Interviewer: What is the target, and where does the binder meet it?

Designer: It is a bacterial isochorismatase-like domain-containing protein. The site combines a helical stretch with neighbouring loops, offering hydrophobic side chains, exposed backbone and some acidic residues. All structures and binding effects here are computed, not measured.

Interviewer: The target sequence is: MNTPDYIYKILISPEETTLVIVDHQLAFTSCFERKDIERAQDAVVSLAKAAKSLNIPTIISMVETNVIKGDISLKLQKANGACRMLPRSGFNPWDDRAFVEAVQQANRPRLLIAGLSAETSVSLTALCALEEGLDTYVVKDVSLGQSPESYDMTFDRLTQAGAVPVSWRQILIEWRQGPVEGSLLRRFSRSRKAGNKTLARG

The starting binder, a nanobody numbered sequentially like the target, is: QVQLQESGGGLVQAGGSLRLSCAASGNIDSNYVAGWYRQAPGKEREFVAGIGRNWEIYADSVKGRFTISRDNAKNTVYLQMNSLKPEDTAVYYCAAVDVMTLQDYWGQGTQVTVSS

A model of the two together, with the target as the first chain:
Amino acid sequence: MNTPDYIYKILISPEETTLVIVDHQLAFTSCFERKDIERAQDAVVSLAKAAKSLNIPTIISMVETNVIKGDISLKLQKANGACRMLPRSGFNPWDDRAFVEAVQQANRPRLLIAGLSAETSVSLTALCALEEGLDTYVVKDVSLGQSPESYDMTFDRLTQAGAVPVSWRQILIEWRQGPVEGSLLRRFSRSRKAGNKTLARG
Amino acid sequence: QVQLQESGGGLVQAGGSLRLSCAASGNIDSNYVAGWYRQAPGKEREFVAGIGRNWEIYADSVKGRFTISRDNAKNTVYLQMNSLKPEDTAVYYCAAVDVMTLQDYWGQGTQVTVSS
């Protein structure tokens, strides 16, 4: 019997993932320094480009009020023209029918969230995704926060709830990982094939 | 609660200038995005200019002629309107949004009339 190729389940694969970008809008950049906004925008654009090339369903959720019109940067729109762009009226995308339907249509077990701000739309998207039963990841280094204290408390709460903070470069590296030949892998918590009896541990 | 009050509107000849002021009751700090909208008779309200902590943005129709600014110590947002044209005639509204609550605030509007 052939040993099939192996994919480490701990790594975040493109095939299991939906990318959600929240509130990457000029209105929500007021509290941040220009260099931080530019860095976060470049990173989010890089994620969106990679998601397009890897056929990762991408949802761009944005706020619209009577003052804020649901605009996004042209760079982001050009980076992934196949994305779903979904305006909403409050901070929690899960209160928006179109958002819920888009996540259901993507039908992926993992949700990767990036956006603005950590304490508001990012946190609500992530916490409610966990309650909806999704494996939830937050791209911490592009999800800007209002203050160091509230940012740290936000990510402490997200982590305690079961969301996994990740970096955008870490995600791009993991997305490029392919399967490994099964016969090359040995699990250190098991007997080697030539040694001890097989243990039933993953 | 934030309340917004515009002032500085009036009648002006084409090519002239006006400065609109928007005084806020309450603190408008870096958590607020502020701006100006205008509504001509029979038209929808349209964006004119917006200001955040480290950015200003303008509608294409007013770029180079209008300047938005803010004075946080006076809790006031300004719109300097130069080289005014008859098509700038409208009611100008000050608006703000608290980006932490998504609460919109609107002023009552001030009339600007540009005669030819």
């Amino acid at each position: 019997m052939n040993t099939p190729d192996y994919i480490y389940k701990i790594l975040i694969s493109p095939e299991e993932t939906t990318l959600v970008i929240v509130d990457h809008q000029l209105a929500f950049t007021s509290c941040f320094e220009r260099k931080d906004i530019e860095r976060a925008q470049d990173a989010v654009v890089s994620l969106a480009k990679a998601a397009k090339s890897l056929n990762i369903p991408t949802i761009i959720s944005m706020v619209e009020t009577n003052v804020i019109k649901g605009d996004i940067s042209l760079k982001l729109q050009k980076a992934n023209g196949a994305c779903r762009m979904l305006p909403r009226s409050g901070f929690n995308p899960w209160d928006d029918r179109a958002f819920v339907e888009a996540v259901q249509q993507a039908n992926r077990p993992r949700l990767l969230i990036a956006g603005l701000s950590a304490e508001t739309s990012v946190s609500l998207t992530a916490l409610c995704a966990l309650e909806e039963g999704l494996d939830t990841y937050v791209v911490k280094d592009v999800s800007l926060g209002q203050s160091p204290e509230s940012y740290d408390m936000t990510f402490d709460r997200l982590t305690q709830a079961g969301a996994v903070p990740v970096s955008w470069r870490q995600i791009l590296i993991e997305w490029r990982q392919g399967p490994v030949e099964g016969s090359l892998l040995r699990r250190f918590s098991r007997s080697r094939k030539a040694g001890n009896k097989t243990l039933a541990r993953g | 609660q934030v309340q917004l009050q515009e002032s500085g509107g009036g009648l002006v000849q084409a090519g002239g200038s006006l400065r609109l002021s928007c005084a806020a009751s309450g603190n408008i700090d870096s958590n607020y995005v502020a701006g100006w909208y205008r509504q001509a008779p029979g038209k929808e309200r349209e964006f004119v200019a917006g200001i955040g902590r480290n950015w200003e943005i303008y509608a294409d129709s007013v770029k180079g002629r209008f300047t938005i600014s803010r004075d946080n110590a006076k809790n006031t947002v300004y719109l300097q309107m130069n080289s005014l044209k008859p098509e700038d005639t409208a009611v100008y509204y000050c608006a703000a949004v608290d980006v932490m609550t998504l609460q919109d605030y609107w002023g009552q509007g001030t009339q600007v009339t540009v005669s030819s």

What happens with T101N and L102A in its CDR3?

Designer: Predicted binding is greatly reduced, and no reliable pose emerges. Binder T101 only grazes target F91, but L102 nestles against target F28, V63, G90 and F91. Alanine probably leaves that hydrophobic patch unfilled, though the edits aren't separated.

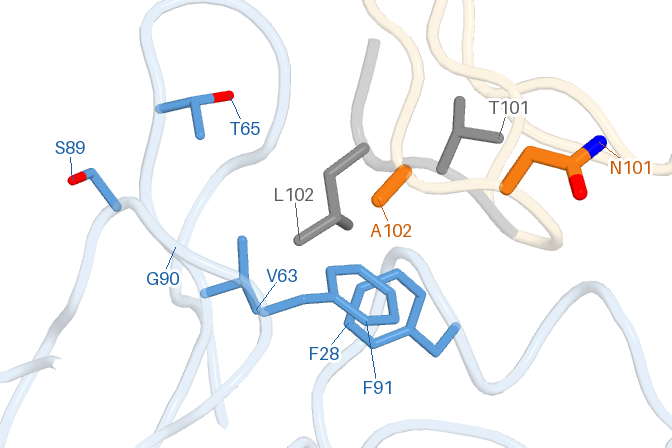
T101N and L102A near target F28, V63 and F91, with old side chains gray, new ones orange and target residues blue. Here and below, any dashes link polar atoms that lie close in one sampled model; the text counts only contacts that most of the models share.

Interviewer: And I57K, in CDR2?

Designer: The modelled interaction gets stronger. Lysine keeps isoleucine's contact with target L26 and adds a hydrogen bond to the target's G70 backbone. Its long chain and polar tip seem suited to doing both. This becomes the running best.

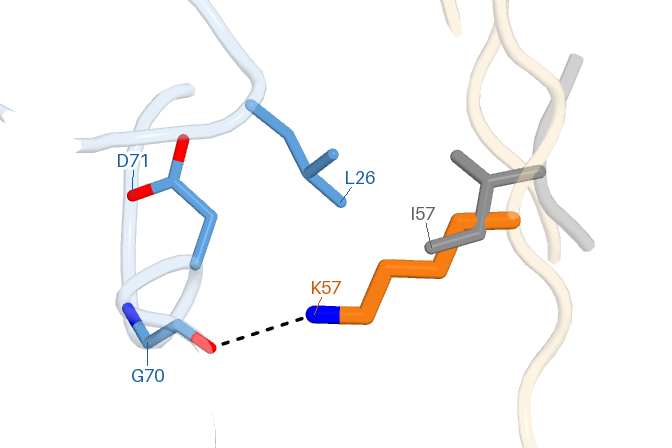
I57K with target L26, G70 and D71.

Interviewer: What about S30N, in CDR1?

Designer: Predicted binding is essentially unchanged. The binder's serine skims the target's own S30, and asparagine only brushes that residue and target C31. Binder R53 trades a backbone hydrogen bond for a salt bridge to target E33, with no evident net benefit. Serine stays.

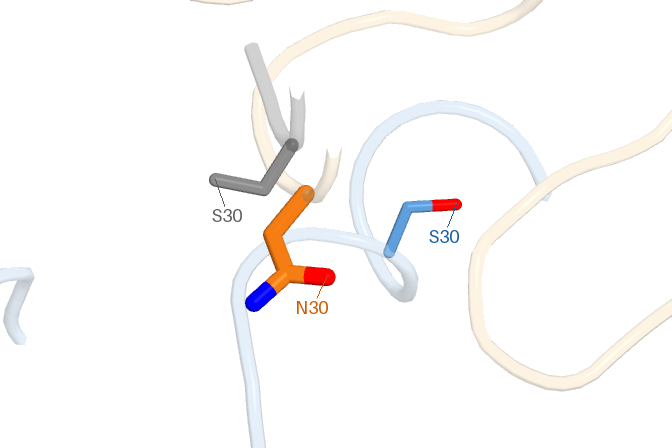
S30N beside target S30.

Interviewer: How does V97L fare in CDR3?

Designer: Predicted affinity holds about level. Both side chains lie against target V67 and I68, so the extra carbon finds no new partner. Binder R53 makes the same trade, and K57 loses its hydrogen bond. The edit isn't kept.

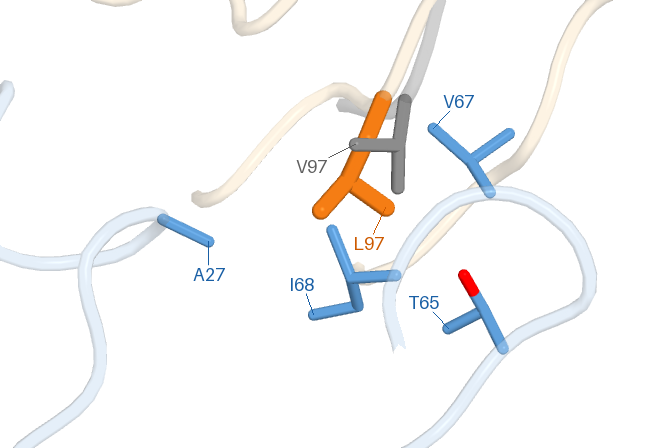
V97L with target V67 and I68.

Interviewer: And A96S with L102V, in the same loop?

Designer: The modelled interaction gets much weaker, with no dependable pose. Binder A96 hardly meets target V67, whereas L102 fills the patch around target F28 and F91. Both designs that shorten L102 fare badly, suggesting its reach matters, but each carries another edit.

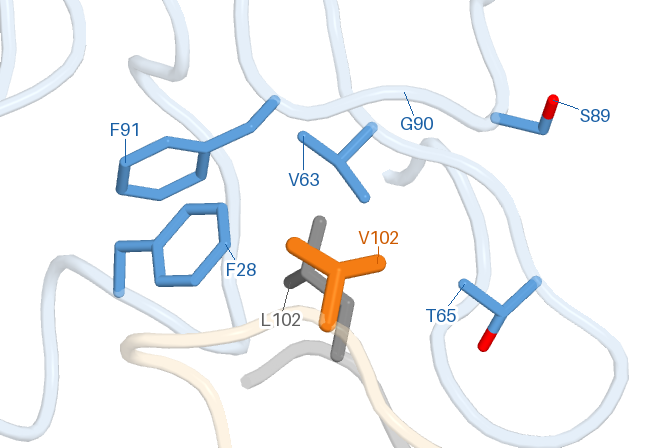
L102V near target F28, V63 and F91.

Interviewer: What do N54Y in CDR2 and V99L in CDR3 do?

Designer: Predicted affinity is higher. Like asparagine, tyrosine hydrogen-bonds with target F32 and R34, but it also lays a broad ring against target T29, F32, E33 and R34. Leucine extends valine's contact with target F28 to A27 and C31. Meanwhile, binder R53 pairs with target E33, and K57 leaves target L26 and G70 for a salt bridge with D71. Either edit could be responsible, and both join the running best.

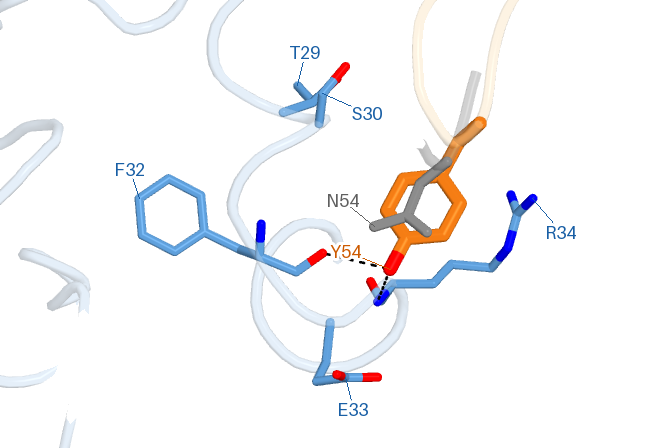
N54Y with target T29, F32, E33 and R34.

Interviewer: What about G52Y with Y54F, both in CDR2?

Designer: Predicted binding is sharply reduced. Binder G52 barely meets target S30, while tyrosine there presses on A27 and S30 and binder R53 loses its hold on S30. F54 lacks Y54's hydrogen bonds to the target backbone. Crowding and lost polar contacts could both contribute.

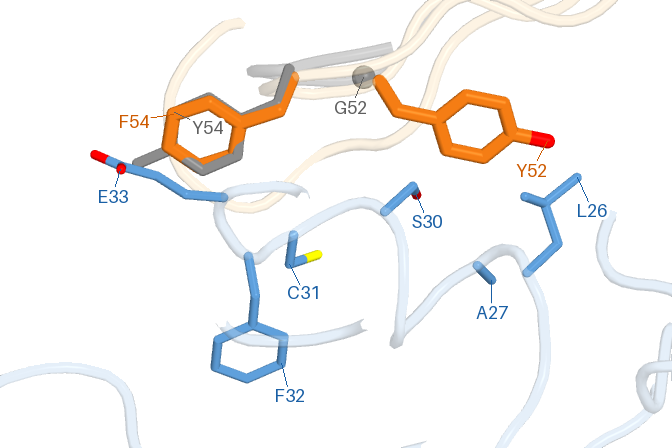
G52Y and Y54F near target A27, S30 and F32, with the old binder laid onto the new pose.

Interviewer: And G52N with Y54F?

Designer: Predicted affinity is again far lower. Asparagine touches target S30 and hydrogen-bonds to the L26 backbone, but F54 again lacks the tyrosine's bonds, and binder R53 loses its salt bridge. The new bond apparently cannot make up for these losses.

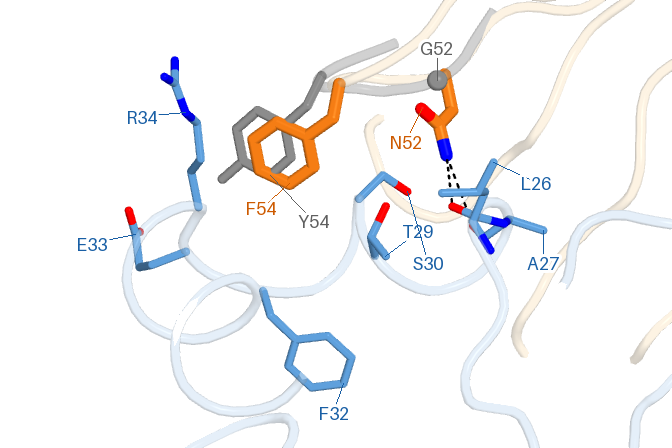
G52N and Y54F near target L26, S30 and F32.

Interviewer: What does W55Y do, also in CDR2?

Designer: The modelled interaction gets far weaker. Tryptophan rests on target L26 and hydrogen-bonds to its backbone and to S30. Tyrosine moves toward target T29 and R34, bonding to T29, while binder V33 loses target A27. Giving up the L26 end of the helix may be the cost.

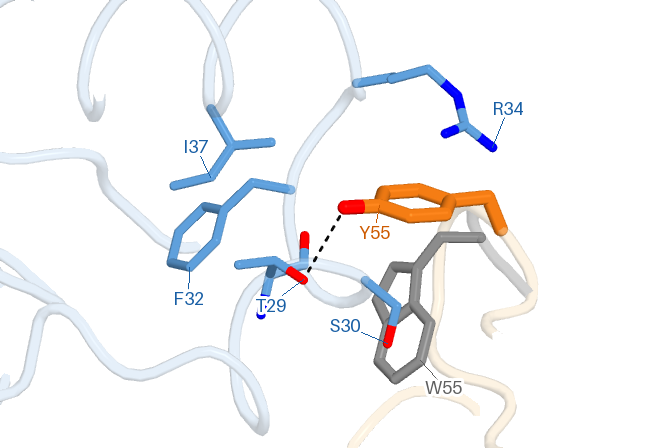
W55Y near target T29, S30 and R34, with the old binder laid onto the new pose.

Interviewer: And D104Y, in CDR3?

Designer: Predicted binding is severely reduced, leaving no trustworthy pose. Aspartate hydrogen-bonds to target T65 and the backbone of N66 and V67. A compact carboxylate can accept several such bonds at once, which a bulky tyrosine probably cannot reproduce.

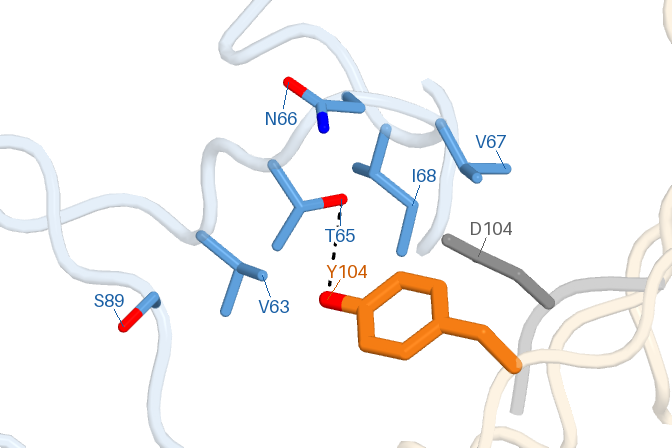
D104Y near target T65, N66 and V67.

Interviewer: What about K57R in CDR2 with A95L in CDR3?

Designer: Predicted affinity is much lower, and the pose shifts. Arginine touches target N66 instead of pairing with D71 as lysine does. Leucine contacts target V67 as alanine does, but the binder's framework Y37 loses its grip there. Added bulk at either position may displace the binder.

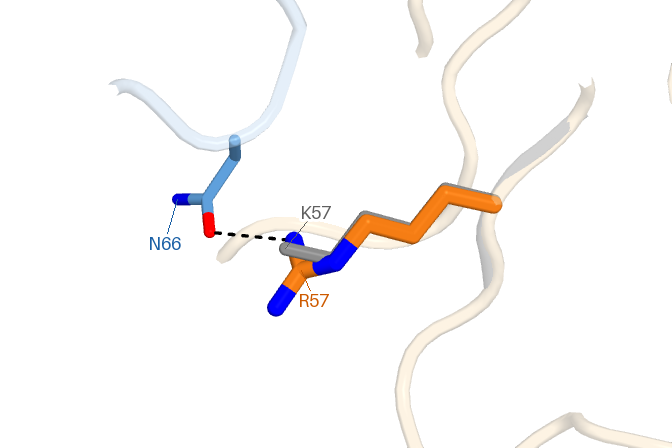
K57R beside target N66, with the old binder laid onto the new pose.

Interviewer: How about D104T?

Designer: The modelled interaction gets weaker. Threonine still touches target V67 but makes none of aspartate's hydrogen bonds, and binder W106 loses target N66. A small polar side chain seems insufficient without the carboxylate.

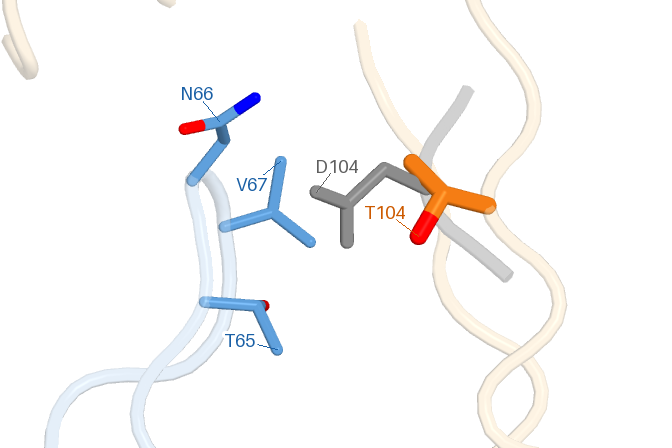
D104T with target T65, N66 and V67.

Interviewer: And G52R on its own?

Designer: Predicted binding is drastically reduced, with no convincing pose. Glycine sits just off target S30, and arginine probably has no room there. Crowding would also fit the tyrosine and asparagine designs, although those change binder position 54 too.

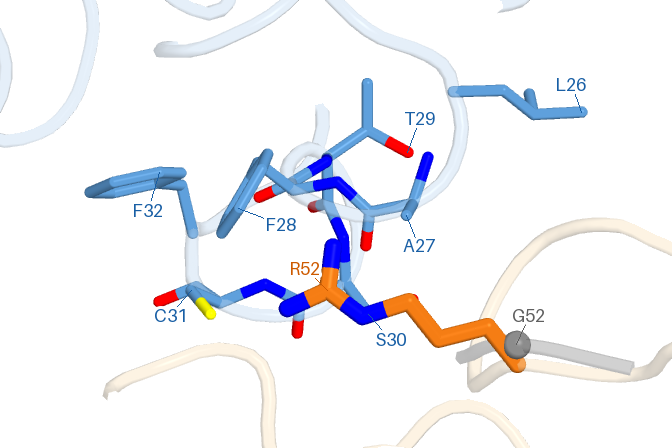
G52R near target L26 to F32, with the variant laid onto the earlier design's pose.

Interviewer: What comes of V97M with D104Y?

Designer: Predicted affinity is far lower, and the pose is unresolved. The edits replace valine against target V67 and I68, and the aspartate bonded to that loop. D104Y does comparable harm alone, so this says little about methionine.

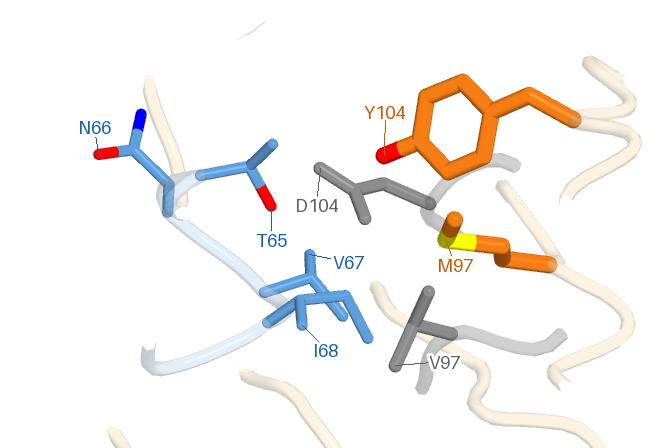
V97M and D104Y near target T65, N66, V67 and I68.

Interviewer: And L99F, in CDR3?

Designer: The modelled interaction gets much weaker. Phenylalanine keeps leucine's contacts with target F28 and C31 but loses A27, and binder R53 loses its salt bridge to target E33. The rigid ring may fit the helix poorly and disturb CDR2.

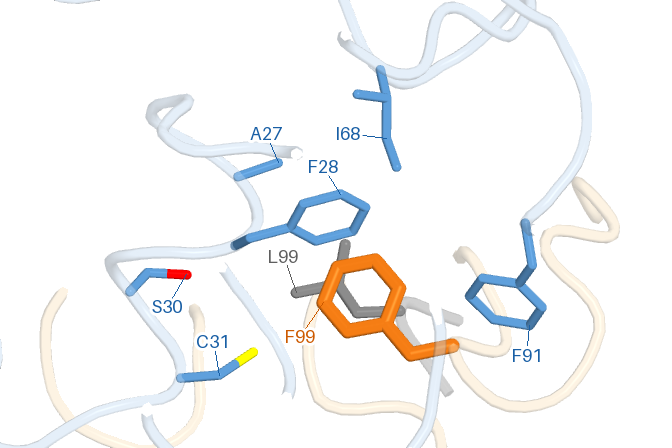
L99F near target A27, F28 and C31.

Interviewer: What about Y54W with W55Y?

Designer: Predicted binding is improved. W54 covers target T29, E33 and R34, and bonds to the backbone of T29 and F32, where tyrosine bonds to F32 and R34. Y55 lacks tryptophan's hydrogen bonds but lies against target L26 and A27. Since W55Y alone does so poorly, its effect evidently depends on its neighbour; the larger ring at 54 may keep it near L26. Both edits enter the running best.

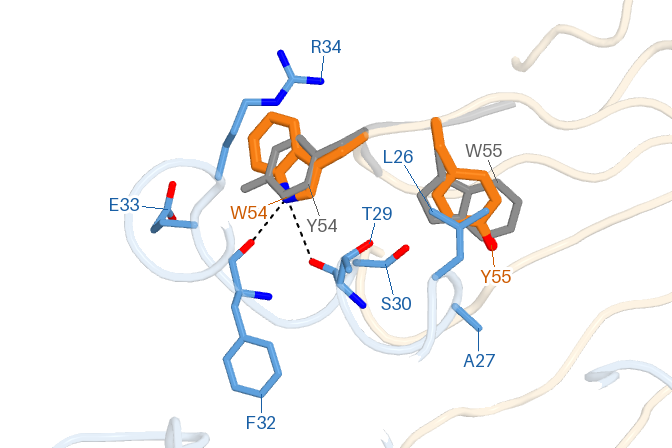
Y54W and W55Y with target L26, A27, T29, F32 and R34.

Interviewer: And V97A, in CDR3?

Designer: Predicted affinity is higher, and the edit is kept. Alanine retains valine's contacts with target V67 and I68. Binder L99 now reaches target I68, while Y37 gives up packing against target V67 but gains K69 and a bond to the N66 backbone. Binder W106 loses target N66. Leucine here is neutral, so size isn't the whole story, but alanine may let the target loop settle closer.

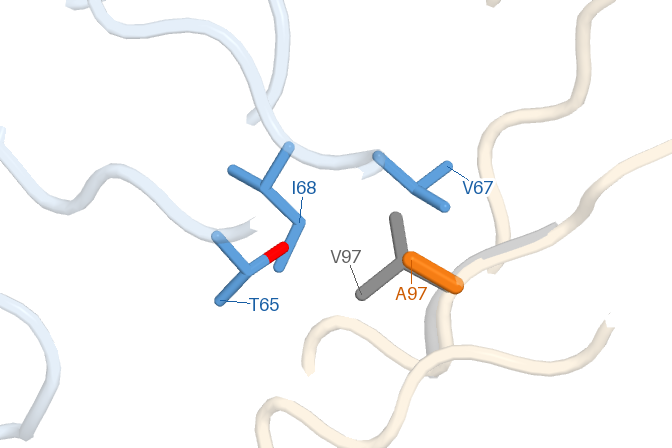
V97A with target T65, V67 and I68.

Interviewer: Which design is best overall?

Designer: That last one, carrying N54W, W55Y, K57 in place of isoleucine, V97A and V99L. Its predicted affinity is far higher than the starting binder's, with a confidently modelled interface. Its sequence is: QVQLQESGGGLVQAGGSLRLSCAASGNIDSNYVAGWYRQAPGKEREFVAGIGRWYEKYADSVKGRFTISRDNAKNTVYLQMNSLKPEDTAVYYCAAADLMTLQDYWGQGTQVTVSS

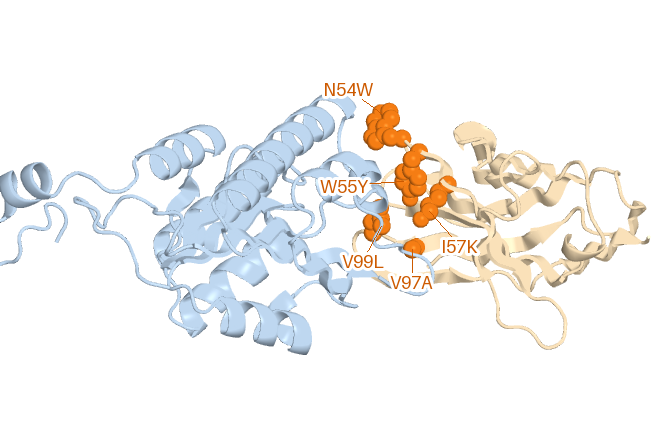
The whole final complex, with the target pale blue, the binder pale orange and side chains that differ from the start as orange spheres.

Interviewer: So what does this target want from a binder?

Designer: The predictions favor hydrophobic contact flanked by polar anchors. In CDR3, that means leucine at 102 against target F28, V63 and F91, leucine at 99 along the helix, and alanine at 97 beside target V67 and I68. Binder D104 and framework Y37 hydrogen-bond to the target loop around N66 and V67. In CDR2, they favor W54 and Y55 as a pair on the helix, with R53 and K57 facing target E33 and D71.

They argue against replacing G52 or D104, putting phenylalanine at 99, or making W55Y alone. Shortening L102, and combining K57R with A95L, also look unfavorable, though that evidence comes only from paired edits.